User: A methionine sits on a helix of my target, a two-component system response regulator, with glutamates close by. How does a nanobody fit against such a surface?

The target sequence: MFEKKPVVGCVKKTVLVVDDEPDILTTVSEILEMNDYIVFTARNGNECLEKLEDLTPDLILLDVMMPGITTKEILDEMDQDEKLEKTKVIFLTAVGLTEAEKEHLLARKHVVDFIQKPFDVDDLIKRIKSAVG

The starting nanobody: QVQLVETGGGLVQAGGSLRLSCAASGNISRIRSMGWFRQAPGKQRELVAAILSNGIKVYADSVKGRFTISRDNTKGSVYLQMNSLKPEDTAVYYCAAVVRLPDGSTLPYWGRGTQVTVSS

Structure prediction before any mutation:
């Protein structure tokens, strides 16, 4: 018999991880799967928007510095989609955001936190649990 | 189905060492990643170390430099070498595996746990 230990609330949370680095996608997705999250991935902003047509995740982990569609464009699309009203965003940042840049992003409706790369696995899990449980 | 059995726990003095072993059996070809969690009384279960499907090893900050995870993929085994043990490491240690199910979903599987007690 397989043993599954429930998370508080008994409903698995869904996380979409958006990053163009394959090792980041693998690392984050497998850590979160071990922590009983349902995980989807996207390699760029276009893939992210495509998945959001059918997926309503509880959380998006969104790389700040992806080529192509900008983080602003993604947040603007989310603002227009009623399905995504409660979806939260945590940014993955490599370094170099000023306090003014952070304040600007945190003013956006969905944005709740930042995780700096390279990240500590404990800190990653802790911040995700704080955001969505 | 996958079954996980931990061995190697026990009582040890602070500064000592223990080696935990976890044997997987059943359909081990479906295991993506394996790792170790621990739970101390009154605390939430926390990730200690994992080996991911791409071979990357991750460690909780509290154990970096002291604990080493390793895996024998041919046997479906994962090991945790714990050196320089501290009383704060006292916990039940659980082996975990993320398994891809036939329907394409993934699920974590857990062993029953093994007690590690570090006395001062």
């Amino acid at each position: 018999m397989f043993e599954k230990k429930p998370v508080v609330g008994c409903v698995k949370k869904t996380v979409l991880v958006v990053d163009d680095e394959p090792d980041i996608l693998t690392t984050v997705s497998e850590i979160l799967e071990m922590n009983d999250y349902i995980v989807f991935t996207a390699r760029n902003g276009n893939e992210c928007l495509e998945k959001l047509e059918d997926l309503t995740p509880d959380l998006i982990l969104l790389d700040v510095m992806m080529p192509g569609i900008t983080t602003k464009e993604i947040l603007d699309e989310m603002d227009q989609d009623e399905k995504l009203e409660k979806t939260k965003v945590i940014f993955l940042t490599a370094v170099g955001l000023t306090e003014a840049e952070k304040e600007h992003l945190l003013a956006r409706k969905h944005v709740v936190d930042f995780i700096q790369k390279p990240f500590d696995v404990d800190d990653l899990i802790k911040r995700i649990k704080s955001a969505v449980g | 189905q996958v079954q996980l059995v931990e061995t190697g726990g026990g009582l040890v003095q602070a500064g000592g060492s223990l080696r935990l072993s976890c044997a997987a059996s059943g359909n081990i070809s479906r295991i993506r990643s394996m790792g170790w969690f621990r739970q101390a009384p009154g605390k939430q279960r926390e990730l200690v170390a994992a080996i991911l499907s791409n071979g990357i090893k991750v460690y909780a900050d509290s154990v970096k430099g002291r604990f080493t995870i390793s895996r024998d993929n041919t046997k479906g085994s994962v090991y945790l070498q714990m050196n320089s043990l501290k009383p704060e490491d006292t916990a039940v240690y659980y082996c975990a595996a993320v398994v891809r199910l036939p329907d394409g979903s993934t699920l974590p599987y857990w062993g029953r746990g093994t007690q590690v007690t570090v006395s001062s």

Advisor: In the starting model, the target's Met34 meets the binder's Phe37, Ala50 and Val98. Nearby, target Glu30 forms hydrogen bonds with binder Ser53 and a salt bridge with binder Arg32. CDR2 also reaches the target's Asp23, Thr26 and Thr27, while the framework lies near its Asp120 and Asp122. Numbering runs sequentially along each chain, without an antibody scheme.

Every structure and binding outcome here is a computed prediction, not a measurement. Each variant is compared with the parent sequence, meaning the best design up to that point.

User: What does L52H do in CDR2?

Advisor: It scores far below the parent sequence. Leu52 rests against the target's Thr27 and Glu30, whereas with histidine the complex cannot be placed reliably. A rigid, polar ring may fit this stretch of helix poorly.

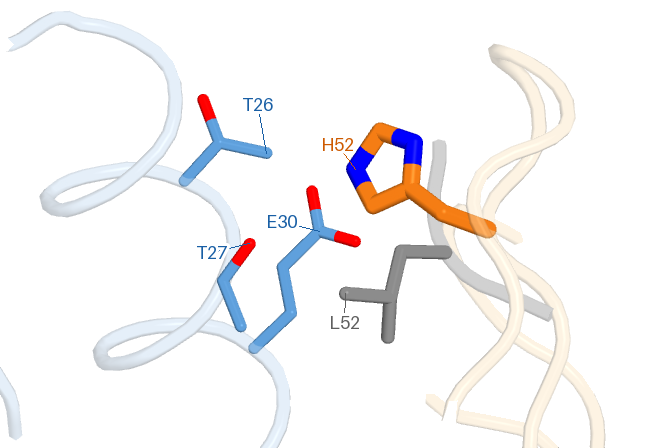
L52H is overlaid on the parent pose near target Thr26, Thr27 and Glu30, with the old side chain gray, the new one orange and target residues blue. In every panel, a dashed line is a polar contact in that particular model; the text follows the consensus of the predictions, so the two can differ.

User: And M34F/L52Y/S53N, across CDR1 and CDR2?

Advisor: This variant ranks far worse, with no dependable binding geometry. The binder's own Met34 only grazes the target's Met34, but the other swaps alter Leu52's packing surface and remove the Ser53 hydroxyl beside target Glu30. Any of them could be responsible.

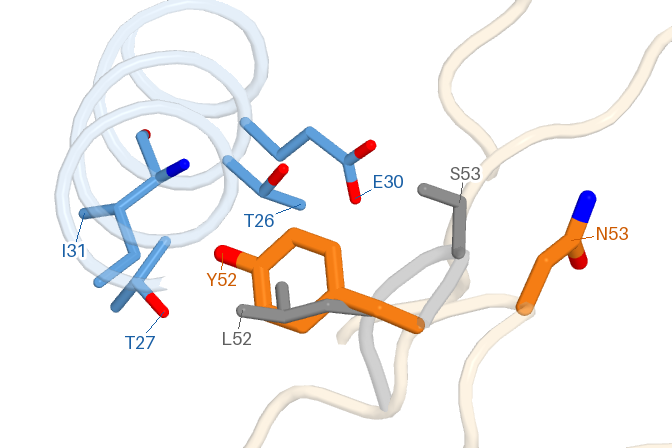
L52Y and S53N are overlaid on the parent pose beside target Thr26, Thr27, Glu30 and Ile31.

User: What about L107I in CDR3?

Advisor: It ranks about level with the parent sequence, which stays. Leu107 brushes the target's Lys4 and Lys12, and isoleucine makes no lasting contact, suggesting that those touches contribute little.

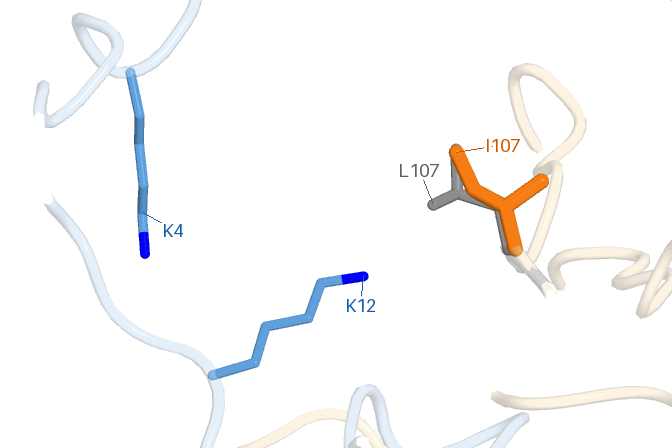
L107I is shown with target Lys4 and Lys12.

User: How does S33K in CDR1 fare?

Advisor: It is predicted to bind far more weakly. Ser33 lightly touches target Glu30 and Met34, and the lysine variant finds no trustworthy pose. A positive charge looks attractive beside glutamates, but there is probably too little room for such a long side chain.

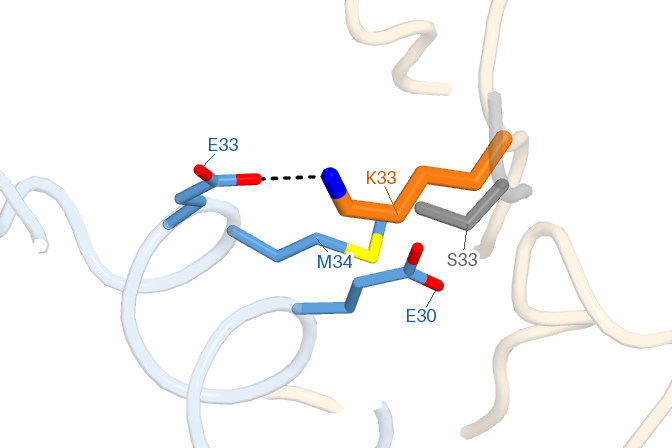
S33K is shown with target Glu30, Glu33 and Met34.

User: What happens with I56W in CDR2?

Advisor: Predicted binding is essentially unchanged, so Ile56 stays. Both isoleucine and tryptophan lie against target Asp23. The position seems to have room for a large ring without rewarding it.

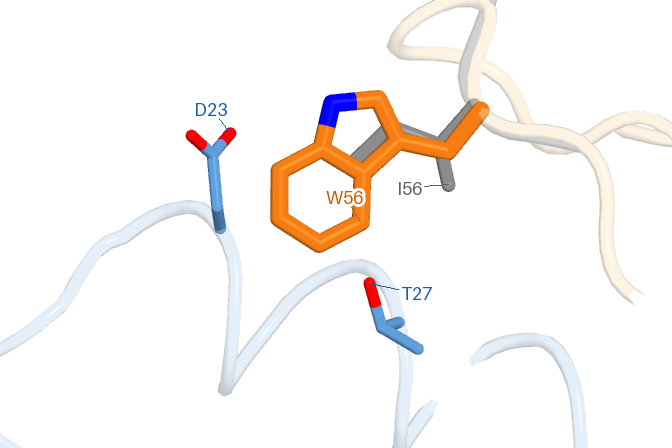
I56W is shown with target Asp23 and Thr27.

User: And S33A, back in CDR1?

Advisor: This swap outperforms the parent sequence in silico and is carried forward. Where serine only skims the target, alanine settles against target Glu30. Given the lysine result, a small nonpolar group may suit this spot, perhaps because it avoids burying a hydroxyl.

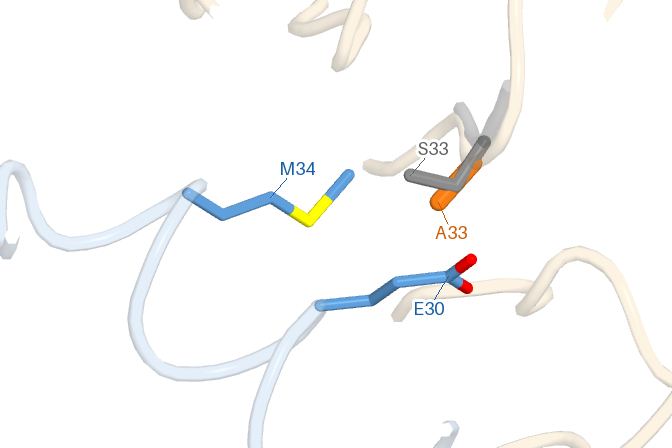
S33A is shown with target Glu30 and Met34.

User: What of G35L/S53L/L107F, one swap in each CDR?

Advisor: The combination is computed to be strongly unfavorable, and its docking is uncertain. In the parent sequence, Gly35 just reaches target Met34, Ser53 hydrogen-bonds to Glu30, and Leu107 grazes Lys12. Crowding at position 35 or loss of the serine hydroxyl could each matter, but the effects cannot be separated.

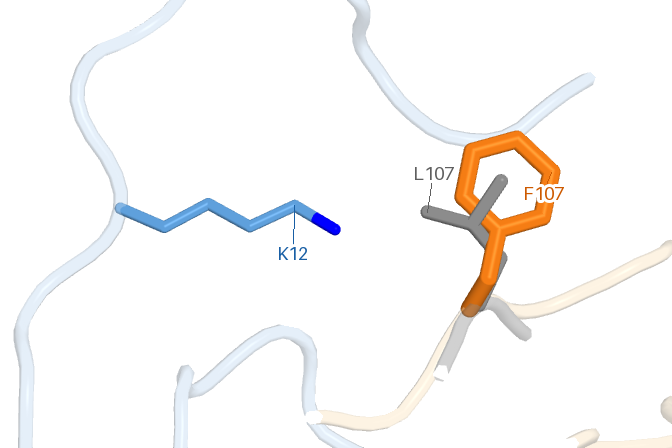
L107F is overlaid on the parent pose near target Lys12.

User: How about G35Q alone?

Advisor: It scores far below the parent sequence. Glycine's faint contact with target Met34 gives way to a complex with no settled arrangement. Glycine may be leaving space that the methionine needs, or supporting the nanobody's local fold.

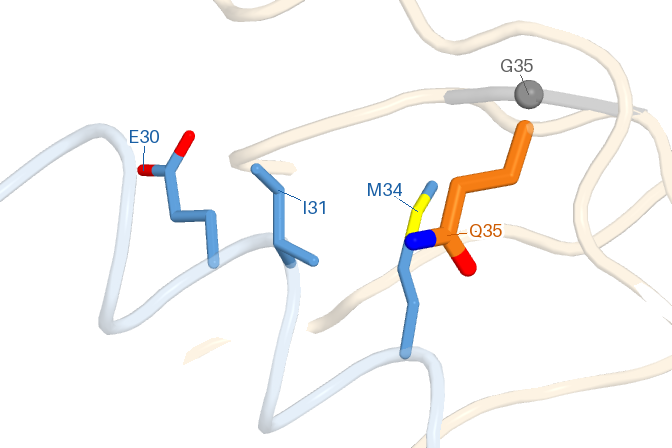
G35Q is overlaid on the parent pose beside target Glu30, Ile31 and Met34.

User: What does V58I do in CDR2?

Advisor: It ranks worse. Val58 sits against target Val121, and isoleucine keeps that contact while also reaching Ile31. Added hydrophobic contact would ordinarily look helpful, so the contacts do not explain the drop.

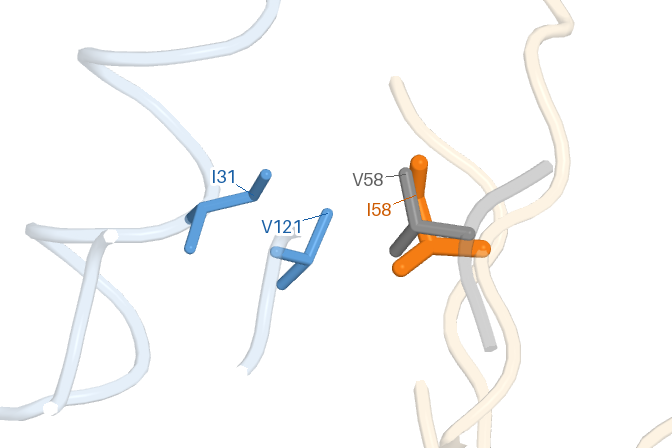
V58I is shown with target Ile31 and Val121.

User: And A33H in CDR1?

Advisor: Histidine underperforms alanine by a wide margin in silico. It retains the contact with target Glu30, hydrogen-bonds to that residue's backbone and presses against Met34. Those additions do not account for the result. Since lysine also fares badly here, the likely cost is fitting a large side chain into a small space.

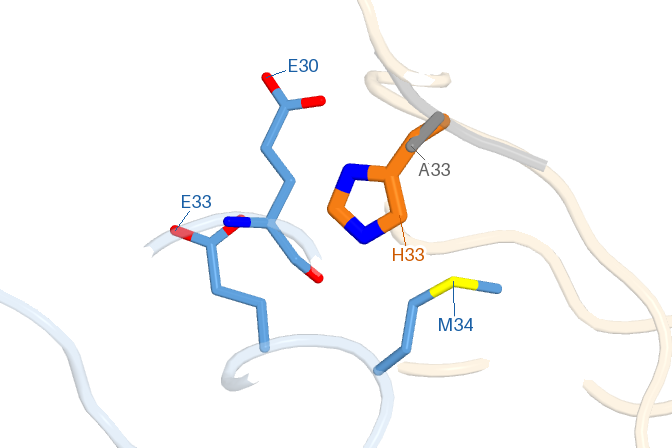
A33H is shown with target Glu30, Glu33 and Met34.

User: What about L52Y by itself?

Advisor: The variant is predicted to bind far more weakly. Leu52 now lies against target Thr27 and Ile31, and tyrosine leaves the binding mode unresolved. Together with histidine, this suggests that rings fit poorly here. This swap might also be enough to explain the earlier M34F/L52Y/S53N result.

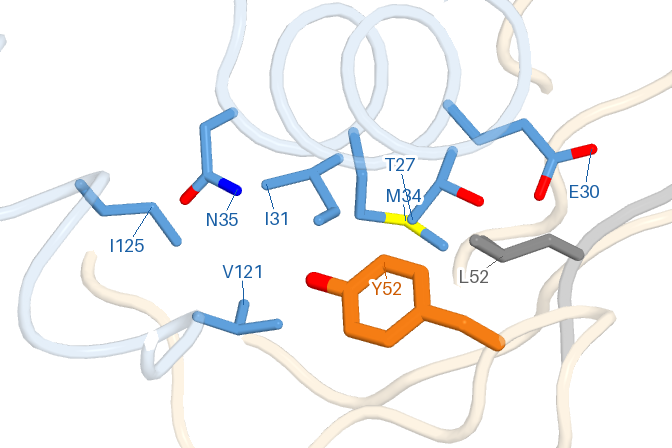
L52Y is shown with target residues including Thr27, Glu30, Ile31 and Met34.

User: How does M34D/S53D/I56N come out?

Advisor: It ranks far worse, and no convincing complex emerges. The swaps affect Ser53's hydrogen bonds to target Glu30, Ile56's contact with Asp23, and the slight touch between the two chains' methionines. Aspartates could be repelled by this acidic surface, and binder Met34 may also support the nanobody's core, but no single cause is isolated.

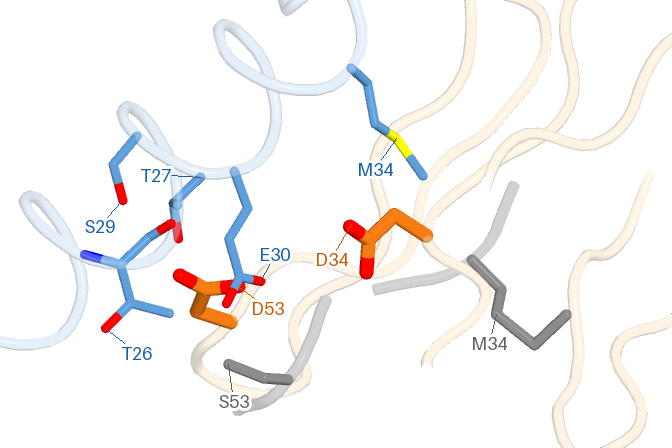
S53D and M34D are overlaid on the parent pose near target Thr26, Thr27, Glu30 and Met34.

User: And R32Y/N54L/Y59V, in CDR1 and CDR2?

Advisor: This set scores far below the parent sequence and lacks a reliable pose. It gives up Arg32's salt bridge to target Glu30 and Asn54's hydrogen bond to Asp23, and shrinks Tyr59, which brushes Val121. Losing polar partners for the acidic residues is a plausible cause, though unproven.

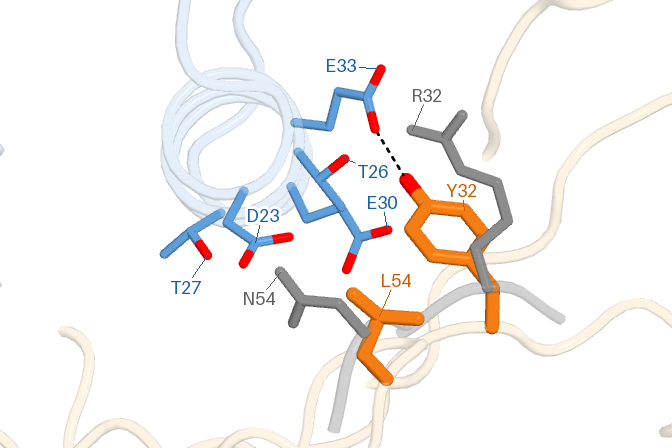
N54L and R32Y are shown with target Asp23, Thr26, Thr27, Glu30 and Glu33.

User: What does R32F/G35Y/L107F give?

Advisor: A much weaker predicted binder, again without a well-defined placement. Phenylalanine cannot reproduce Arg32's salt bridge to target Glu30, and position 107 only skims Lys12 beforehand. Tyrosine replaces the glycine beside target Met34, which is suspect given G35Q, although these swaps are not tested separately.

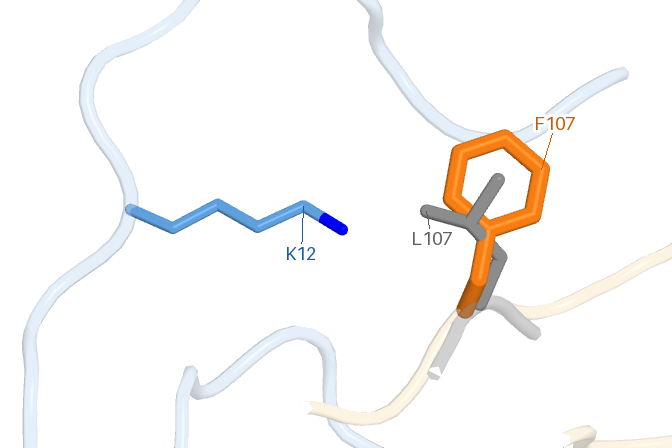
L107F is overlaid on the parent pose beside target Lys12.

User: How about V58R in CDR2?

Advisor: It is computed to be highly unfavorable. Valine's contact with target Val121 is replaced by an uncertain pose. Arginine brings length and charge to a nonpolar patch, and since even isoleucine ranks worse, size may be limiting.

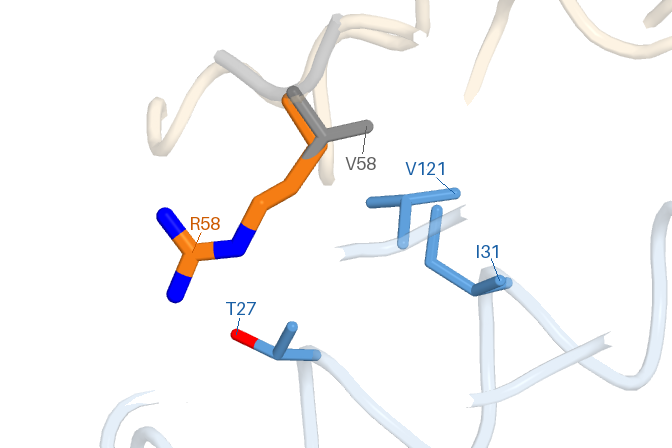
V58R is shown with target Thr27, Ile31 and Val121.

User: And V98L in CDR3?

Advisor: Leucine ranks better and joins Ala33 in the parent sequence. Val98 contacts target Glu33 and Met34, and leucine keeps both while extending to Glu30, although binder Ala33 loses its own contact there. The longer side chain probably covers the methionine and the glutamates' nonpolar stems more effectively.

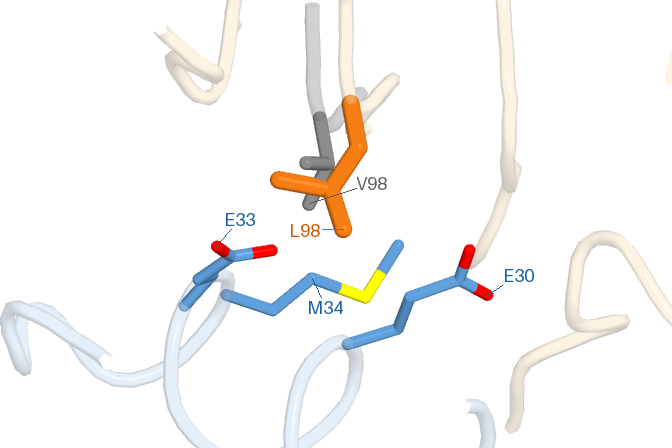
V98L is shown with target Glu30, Glu33 and Met34.

User: What happens with L52A/A96Q/R100L, in CDR2 and CDR3?

Advisor: The variant scores above the parent sequence, and all three swaps are kept. Ala52 maintains leucine's contact with target Thr27. Whereas Ala96 hardly reaches target Met34, Gln96 lies against it and hydrogen-bonds to its backbone. Position 100 has no persistent target contact with either side chain.

Elsewhere, binder Ala33 regains target Glu30, Asn54 bonds to the backbone of Asp23, and Val58 reaches Ile31, while Leu47 loses Ile125. The smaller residue at 52 may let CDR2 settle differently as glutamine adds an anchor, but no swap can be credited alone.

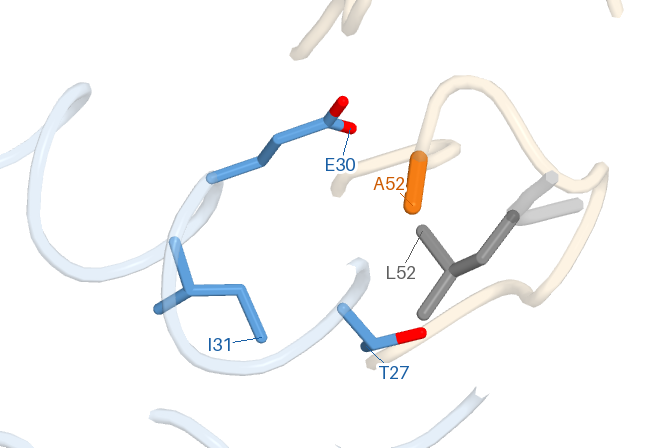
L52A is shown with target Thr27, Glu30 and Ile31.

User: Which design is best overall?

Advisor: The one carrying S33A/L52A/A96Q/V98L/R100L. It ranks far better than the start, and its interface is predicted with confidence.

Its sequence: QVQLVETGGGLVQAGGSLRLSCAASGNISRIRAMGWFRQAPGKQRELVAAIASNGIKVYADSVKGRFTISRDNTKGSVYLQMNSLKPEDTAVYYCQALVLLPDGSTLPYWGRGTQVTVSS

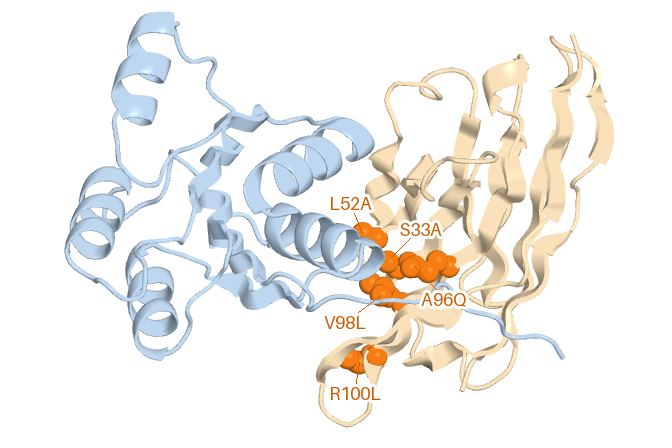
The whole final complex is shown with the target pale blue, the binder pale orange and side chains that differ from the start as orange spheres.

User: So what does this target want from a binder?

Advisor: The predictions favor a close, largely nonpolar fit around target Met34, made by binder Phe37, Ala50, Gln96 and Leu98, with glutamine also bonding to the target backbone. They favor small residues alongside: alanine at 33 and glycine at 35. Alanine at 52 suits the best design, though it is only tested in combination.

The acidic helix face is met by hydrogen-bonding side chains, with binder Ser53 at target Glu30, Asn54 at Asp23 and Thr27, and Thr106 at Glu33. These assignments rest on the modelled contacts, since none is swapped alone.

On the neighboring patch, valine is favored at binder position 58, against target Ile31 and Val121. Binder Leu47 and the backbone of Tyr59 also meet Val121, and Lys64 forms a salt bridge with target Asp120, although binder Asp61 places a like charge nearby.

The predictions disfavor large residues at 33, rings at 52, and enlarging Gly35 or Val58, while I56W and L107I make little difference. Extra contacts or an opposite charge do not ensure tighter predicted binding here, and the side chain apparently has to fit the available space first.